# A helical minibinder against a Thalassobaculum response regulator domain

A leucine sits near the start of a helix on our target, and side chains from our binder close in around it. The target is a response regulatory domain-containing protein from Thalassobaculum, and the binder is a three-helix miniprotein of 64 residues. Every structure and outcome here comes from computation, not from measurement at the bench.

Here is the target: MGPRTALVADDCALTREVHADLLRSIGLAVTAVGSGNAAAEAVRRAIAAHRRVYDLTLLDFDMADGDGLSSARQIRSAQAGLWAAPLLCVTGHRLDRVEPACFAAGFDAVLSKPFRLETVARWLRNPAVG

And here is the starting binder: DPAFEALKEMLKLNIAMFKEGPTPESEARYDELAEIFNANPIRESEELFDEIQAYAERVRAKYQ

Predicted structure:
């Protein structure tokens, strides 16, 4: 079984790097992008080329003009008929303010930014081969 | 830059809590830092990017 993959989208380079570094520290192969449209494109390319989905996707809600919600809708549409892999929103705002829109767009959870590794790791399948 | 300093400490706490388990104290500290980070716009620069990358490497080396 190859390494599990993650997609991270955040328009702040420092935050994006910290999130990617944290996920790499637990063995994920991370694709990090700067916008919601770039995230959706990365997903479409992975599916079109290899019928693969990322094992985990984390999208910033706070990207300029609210791109997190649009990106989530595009990603869920692209994954239709495939594994609905974990899609998590990270936000610097109060969770109660964004959660309804996030769940409606197809997010599985909404987390405070920066995310905590132990919280995110719960969304990954156990790497042990049964 | 209070957001940047908070980000650094949260990176260290993140790895420590994942490897060693959270405590009520480390969780409370993380929440405090997250509030500081999210209340203050972070200012990006090439210097800060290089600094956080070097810091992350040092933190990870501690847990090898």
């Amino acid at each position: 079984m190859g390494p599990r993959t993650a997609l991270v989208a955040d328009d702040c380079a420092l935050t994006r790097e910290v999130h990617a570094d944290l996920l790499r520290s637990i063995g994920l192969a991370v694709t990090a992008v700067g916008s919601g449209n770039a995230a959706a494109e990365a997903v479409r390319r992975a599916i079109a080329a290899h019928r693969r989905v990322y094992d985990l996707t984390l999208l910033d809600f706070d990207m300029a003009d609210g791109d997190g919600l649009s990106s989530a809708r595009q990603i869920r549409s692209a994954q239709a008929g495939l594994w609905a892999a974990p899609l998590l929103c990270v936000t610097g705002h109060r969770l109660d303010r964004v959660e309804p829109a996030c769940f409606a767009a197809g997010f599985d959870a909404v987390l405070s930014k920066p995310f905590r590794l132990e919280t995110v790791a719960r969304w990954l399948r156990n790497p042990a081969v049964g | 830059d209070p957001a940047f300093e908070a980000l650094k400490e949260m990176l260290k706490l993140n790895i420590a809590m994942f490897k060693e388990g959270p405590t009520p104290e480390s969780e409370a500290r993380y929440d405090e830092l997250a509030e500081i980070f999210n209340a203050n716009p972070i200012r990006e620069s090439e210097e800060l990017f290089d600094e956080i990358q070097a810091y992350a490497e040092r933190v990870r080396a501690k847990y090898q």

That leucine is the target's L14, surrounded by the binder's F4, L7, I42, E44, L48 and F49. The target helix continues through E17, V18, D21, L22 and S25. Alongside lies a target loop, K113 to R116, which offers backbone hydrogen bonds.

We compare each variant with the incumbent, the best design so far. Swaps are always in the binder.

## The target helix and its neighboring loop

We begin with L11F, in the binder's first helix, and predicted binding is essentially unchanged. Leucine rests against the target's V18, while phenylalanine also reaches D21 and L22. There seems to be room for a larger hydrophobic group, but no reward for it. The starting design remains the incumbent.

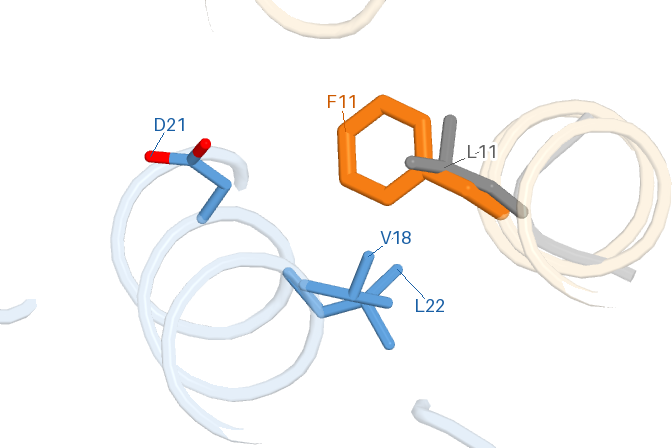
L11F beside target V18, D21 and L22, with the old side chain in gray, the new one in orange and target residues in blue. Here and below, any dashes link polar atoms that lie close in one sampled model; the discussion ignores those that don't recur across predictions.

Pairing F37L with R43K is predicted to impair binding. In the second helix, F37 lies against the target's K113 and P114, and leucine keeps only P114. Binder position 43, in a loop, only grazes target L14 with either side chain. The lost ring is the likelier cause, though the swaps are not separated.

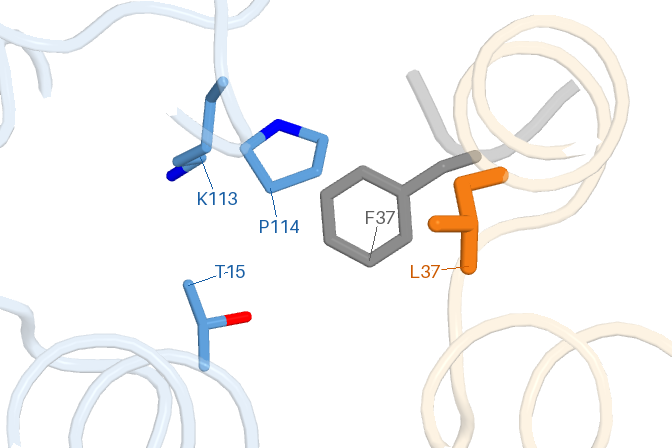
F37L with target T15, K113 and P114.

A56N, in the third helix, is computed to be strongly unfavorable. Alanine is scarcely in contact with the target's D21, whereas asparagine presses against it and forms a hydrogen bond. But the binder's F4 and E44 lose their packing against target L14, and its L11 leaves V18. Perhaps the larger side chain wedges the surfaces apart.

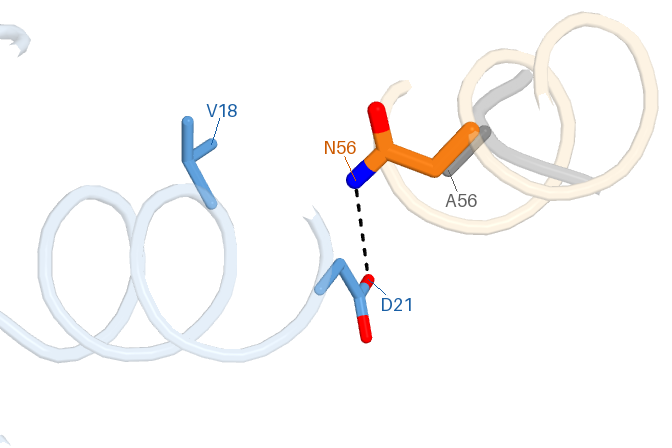
A56N with target V18 and D21.

One turn along, R60K underperforms in silico. Arginine makes a salt bridge with the target's D21 and leans on S25. Lysine keeps the bridge but loses S25, and the binder's E57 now sits near the like-charged D21. Preserving the charge apparently isn't enough.

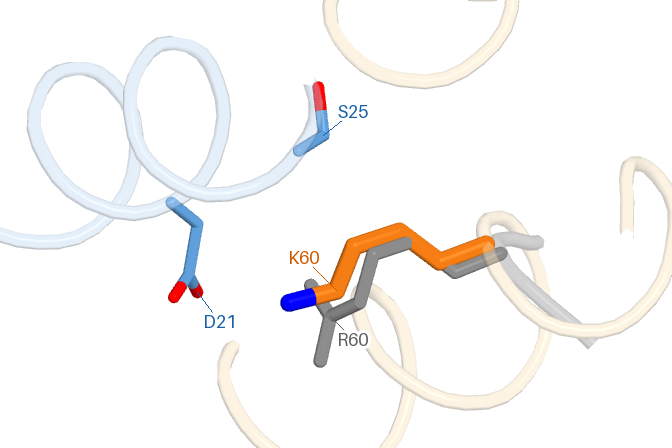
R60K with target D21 and S25.

Now take E27W with F37E, both in the second helix, a combination predicted to impair binding severely. It removes a salt bridge to the target's R116 and puts a charge in place of the ring that covered K113 and P114. The variant cannot be placed reliably on the target, so we can neither describe new contacts nor divide the blame.

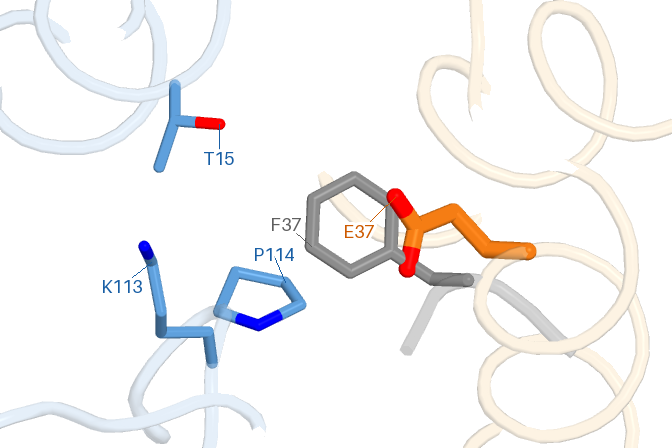
F37E with target T15, K113 and P114.

N14D together with L48N falls far behind the incumbent in silico. In the first helix, N14 hydrogen-bonds to the backbone of target F115 and L117. Aspartate keeps the L117 bond, loses the other and gains a salt bridge to R116. In the third helix, L48 touches target L14, but asparagine finds no lasting partner, and the binder shifts. Either swap could be responsible.

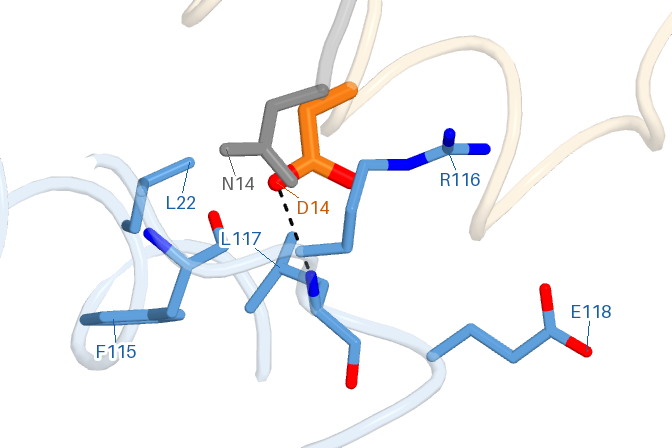
N14D with target L22 and F115 through E118.

## Polar positions along the rim

With N38M, in the second helix, the computed binding hardly moves. Asparagine touches the target's G92 and hydrogen-bonds to the backbone of K113, while methionine retains only the G92 contact. That hydrogen bond looks dispensable here.

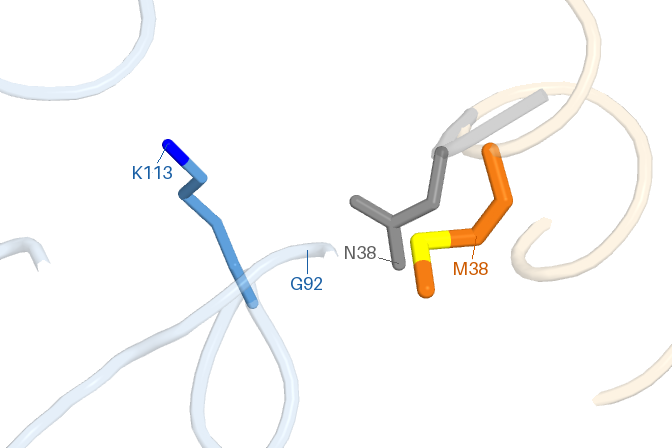
N38M with target G92 and K113.

Q53I, in the third helix, also comes out level in silico. Glutamine hydrogen-bonds to the target's E17. Isoleucine cannot, but it lies against both E17 and D21, so the position seems to tolerate polar and nonpolar side chains alike. We still hold the starting design.

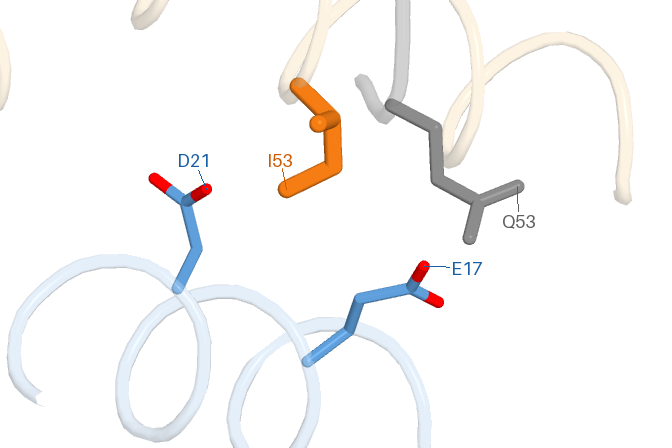
Q53I with target E17 and D21.

## Around target L14 and V18

Combining L7S and L11E in the first helix is computed to be highly unfavorable. Both leucines touch the target's V18, and neither replacement does. Serine holds on to target L14, while glutamate meets L22 and brings its negative charge close to D21. Lost hydrophobic cover and charge repulsion could both contribute.

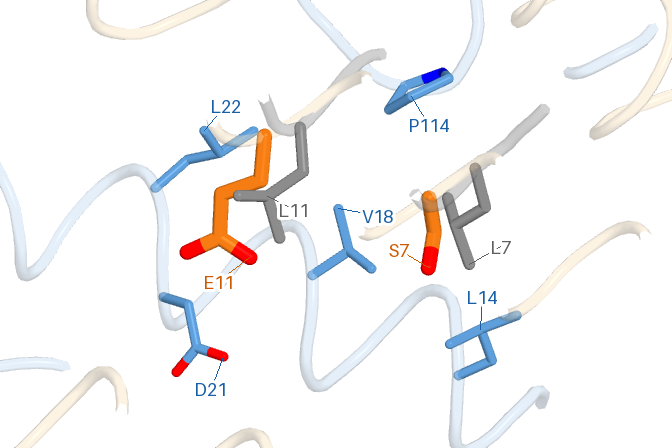
L7S and L11E with target L14, V18, D21, L22 and P114.

For L11P with L48I, we see a large predicted impairment of binding. Proline only brushes the target's V18, D21 and L22, isoleucine loses the steady contact with L14, and the binder moves. Proline tends to disrupt a helix, and isoleucine branches closer to the backbone than leucine, so both are suspects.

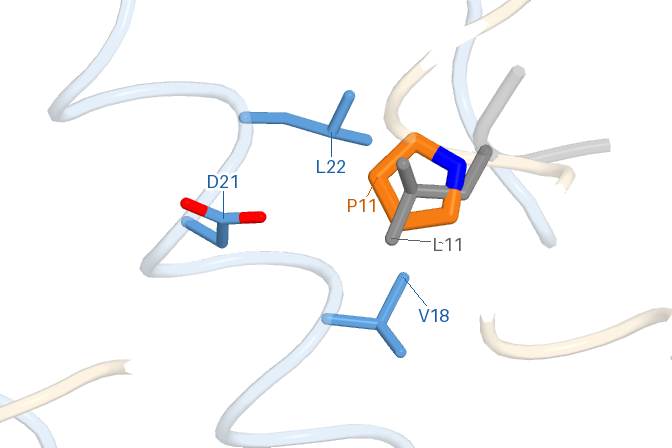
L11P with target V18, D21 and L22.

F49Y, in the third helix, is computed to be roughly neutral. Either ring lies across the target's A13, L14 and E17. Tyrosine adds a hydrogen bond to E17 while the binder's Q53 loses its own, which may amount to an even trade.

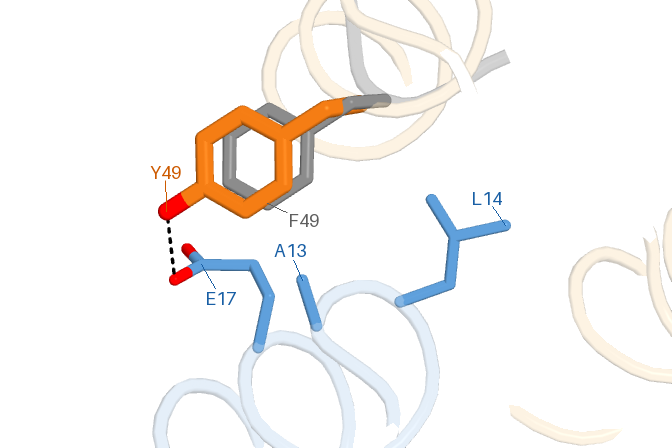
F49Y with target A13, L14 and E17.

## Beside target K113, D21 and R116

N38H is predicted to improve binding. Like asparagine, histidine hydrogen-bonds to the backbone of the target's K113, but it also nestles against that residue, giving up G92. A ring that can both pack and hydrogen-bond plausibly suits this loop. Contacts change elsewhere too: the binder's I15 and K19 engage target S25, while its Y30 loses a bond to the F115 backbone. This variant becomes the incumbent.

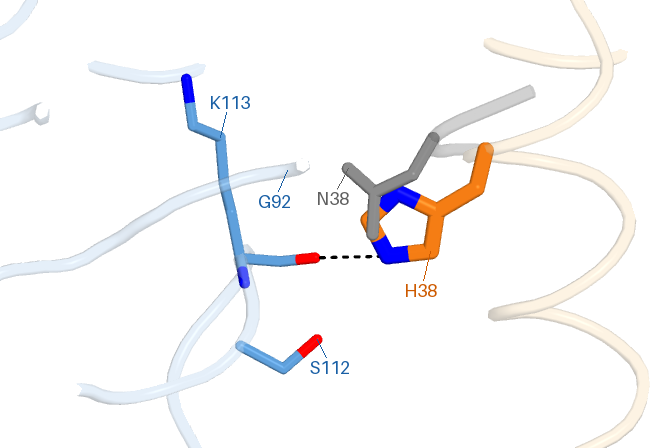
N38H with target G92, S112 and K113.

On that background, Q53K with R60M outperforms the incumbent in silico. Binder position 53 now only skims the target's E17, whether as glutamine or lysine. Methionine gives up arginine's salt bridge and lies against both D21 and S25. Recalling R60K, we might infer that packing matters more than charge at position 60, although lysine 53 could also help near this acidic surface. Both swaps join N38H in the new incumbent.

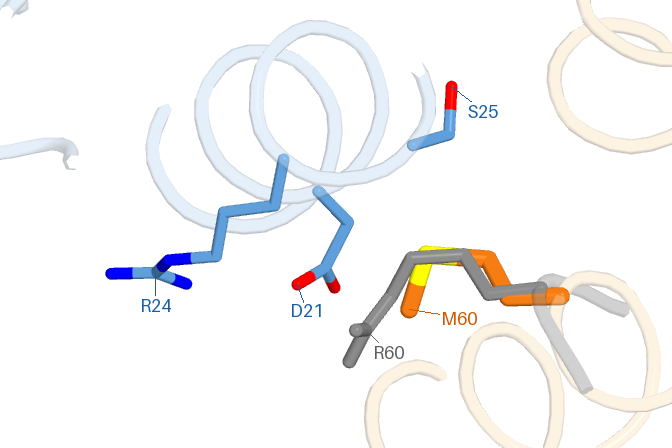
R60M with target D21, R24 and S25.

N14D by itself makes little difference to predicted binding. Aspartate again exchanges the hydrogen bond to the target's F115 backbone for a salt bridge with R116, keeping the bond to L117. This points toward L48N as the trouble in the earlier pair, though the background has since changed. We keep N14.

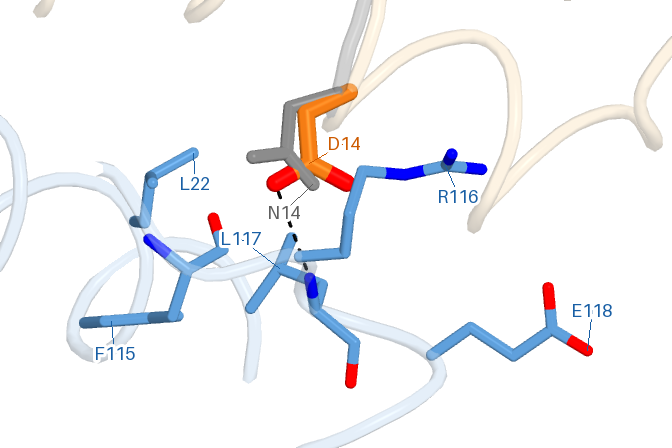
N14D with target L22 and F115 through E118.

## Along the target helix, from A13 to S25

P24E with F49Y matches the incumbent in silico. Binder position 24, in the second helix, has no consistent target contact before or after. Tyrosine hydrogen-bonds to the target's E17 and stays against A13, but here it loses L14.

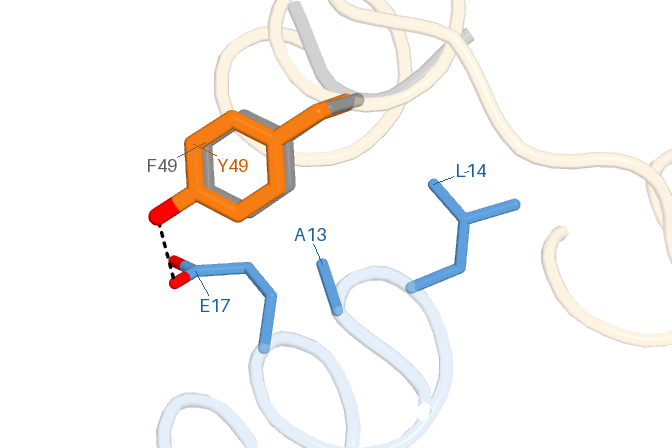
F49Y, from the variant with P24E, with target A13, L14 and E17.

What about F49Y alone on this incumbent? Again, predicted binding is about the same. The ring keeps the target's A13, L14 and E17, and the hydroxyl bonds to E17. That bond may merely replace ones both groups could make with water. F49 stays.

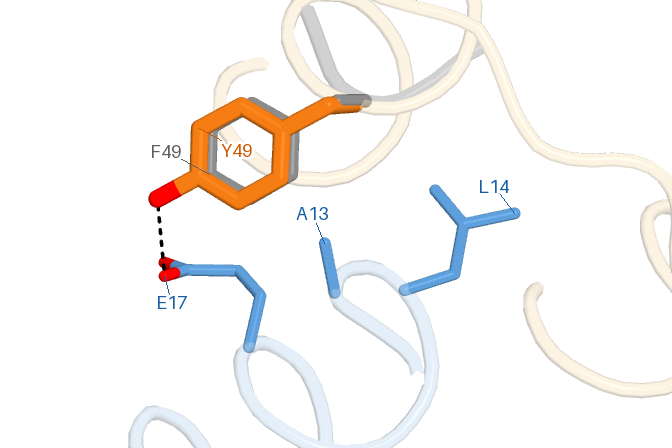
F49Y as a single swap, with target A13, L14 and E17.

L11G with F49Q underperforms by a wide margin in silico. Glycine makes only glancing contact with the target's V18 and L22, and glutamine holds none of the ring's contacts with A13, L14 and E17. Two hydrophobic supports vanish together, and glycine may also loosen the helix, so we cannot apportion the loss.

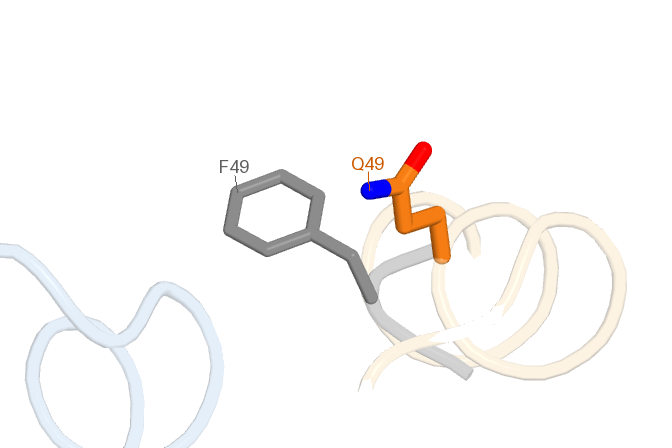
F49Q, with the old binder laid onto the new pose and no target residue close enough to be drawn.

I15S, in the first helix, is predicted to impair binding sharply. Isoleucine sits against the target's L22 and S25, and serine keeps neither. The binder's F4, L7 and L11 each lose a contact too, and new contacts with the target loop do not appear to compensate. I15 may help seat the whole first helix.

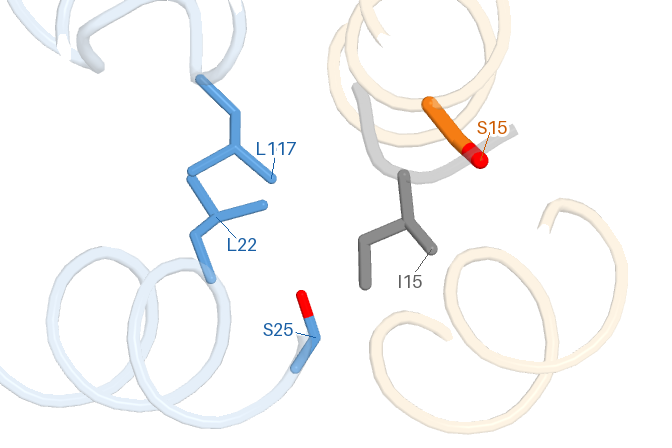
I15S with target L22, S25 and L117.

I42L, in the binder's loop, leaves computed binding about where it was. Both side chains touch the target's L14, so either branching pattern seems to fit. A salt bridge appears between binder K53 and target E17 without a clear benefit, and the incumbent stands.

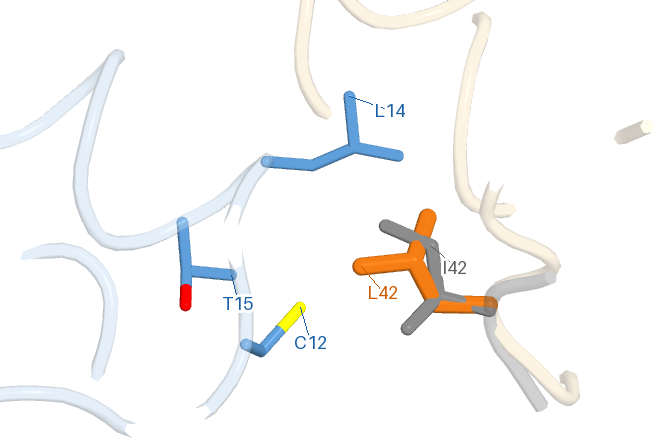
I42L with target C12, L14 and T15.

## The whole interface

Our best design carries N38H, Q53K and R60M. It is predicted to bind better than the starting design, and its interface is modelled with confidence.

Here is its sequence: DPAFEALKEMLKLNIAMFKEGPTPESEARYDELAEIFHANPIRESEELFDEIKAYAERVMAKYQ

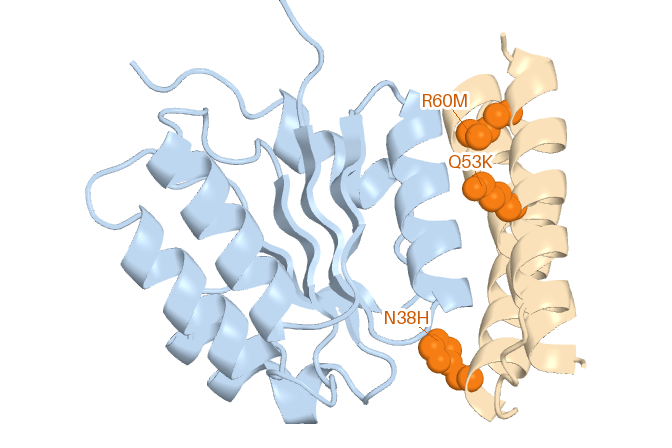
The whole final complex, with the target in pale blue, the binder in pale orange and the side chains that differ from the start as orange spheres.

So what does this target want? The predictions favor, first, hydrophobic cover over its L14, V18 and L22. In the binder, that means a bulky nonpolar residue at 15, leucine or phenylalanine at 11, isoleucine or leucine at 42, and phenylalanine or tyrosine at 49. Leucines at 7 and 48 look worth keeping, though they were changed only in pairs.

Against the target's loop, the predictions favor histidine at binder position 38 and asparagine or aspartate at 14. Phenylalanine at 37 is also preferred, again on paired evidence. The binder's F18, Y30 and E44 contribute contacts but remain untested. Near the target's D21 and S25, the favored arrangement is a small alanine at 56 and methionine at 60, the latter tested only alongside lysine at the seemingly tolerant position 53.

The predictions argue against small, charged or helix-breaking replacements for the hydrophobic residues, against asparagine at 56, and against lysine in place of arginine at 60. An added hydrogen bond or salt bridge is no guarantee of better predicted binding here, and it is best attempted where the hydrophobic packing stays intact.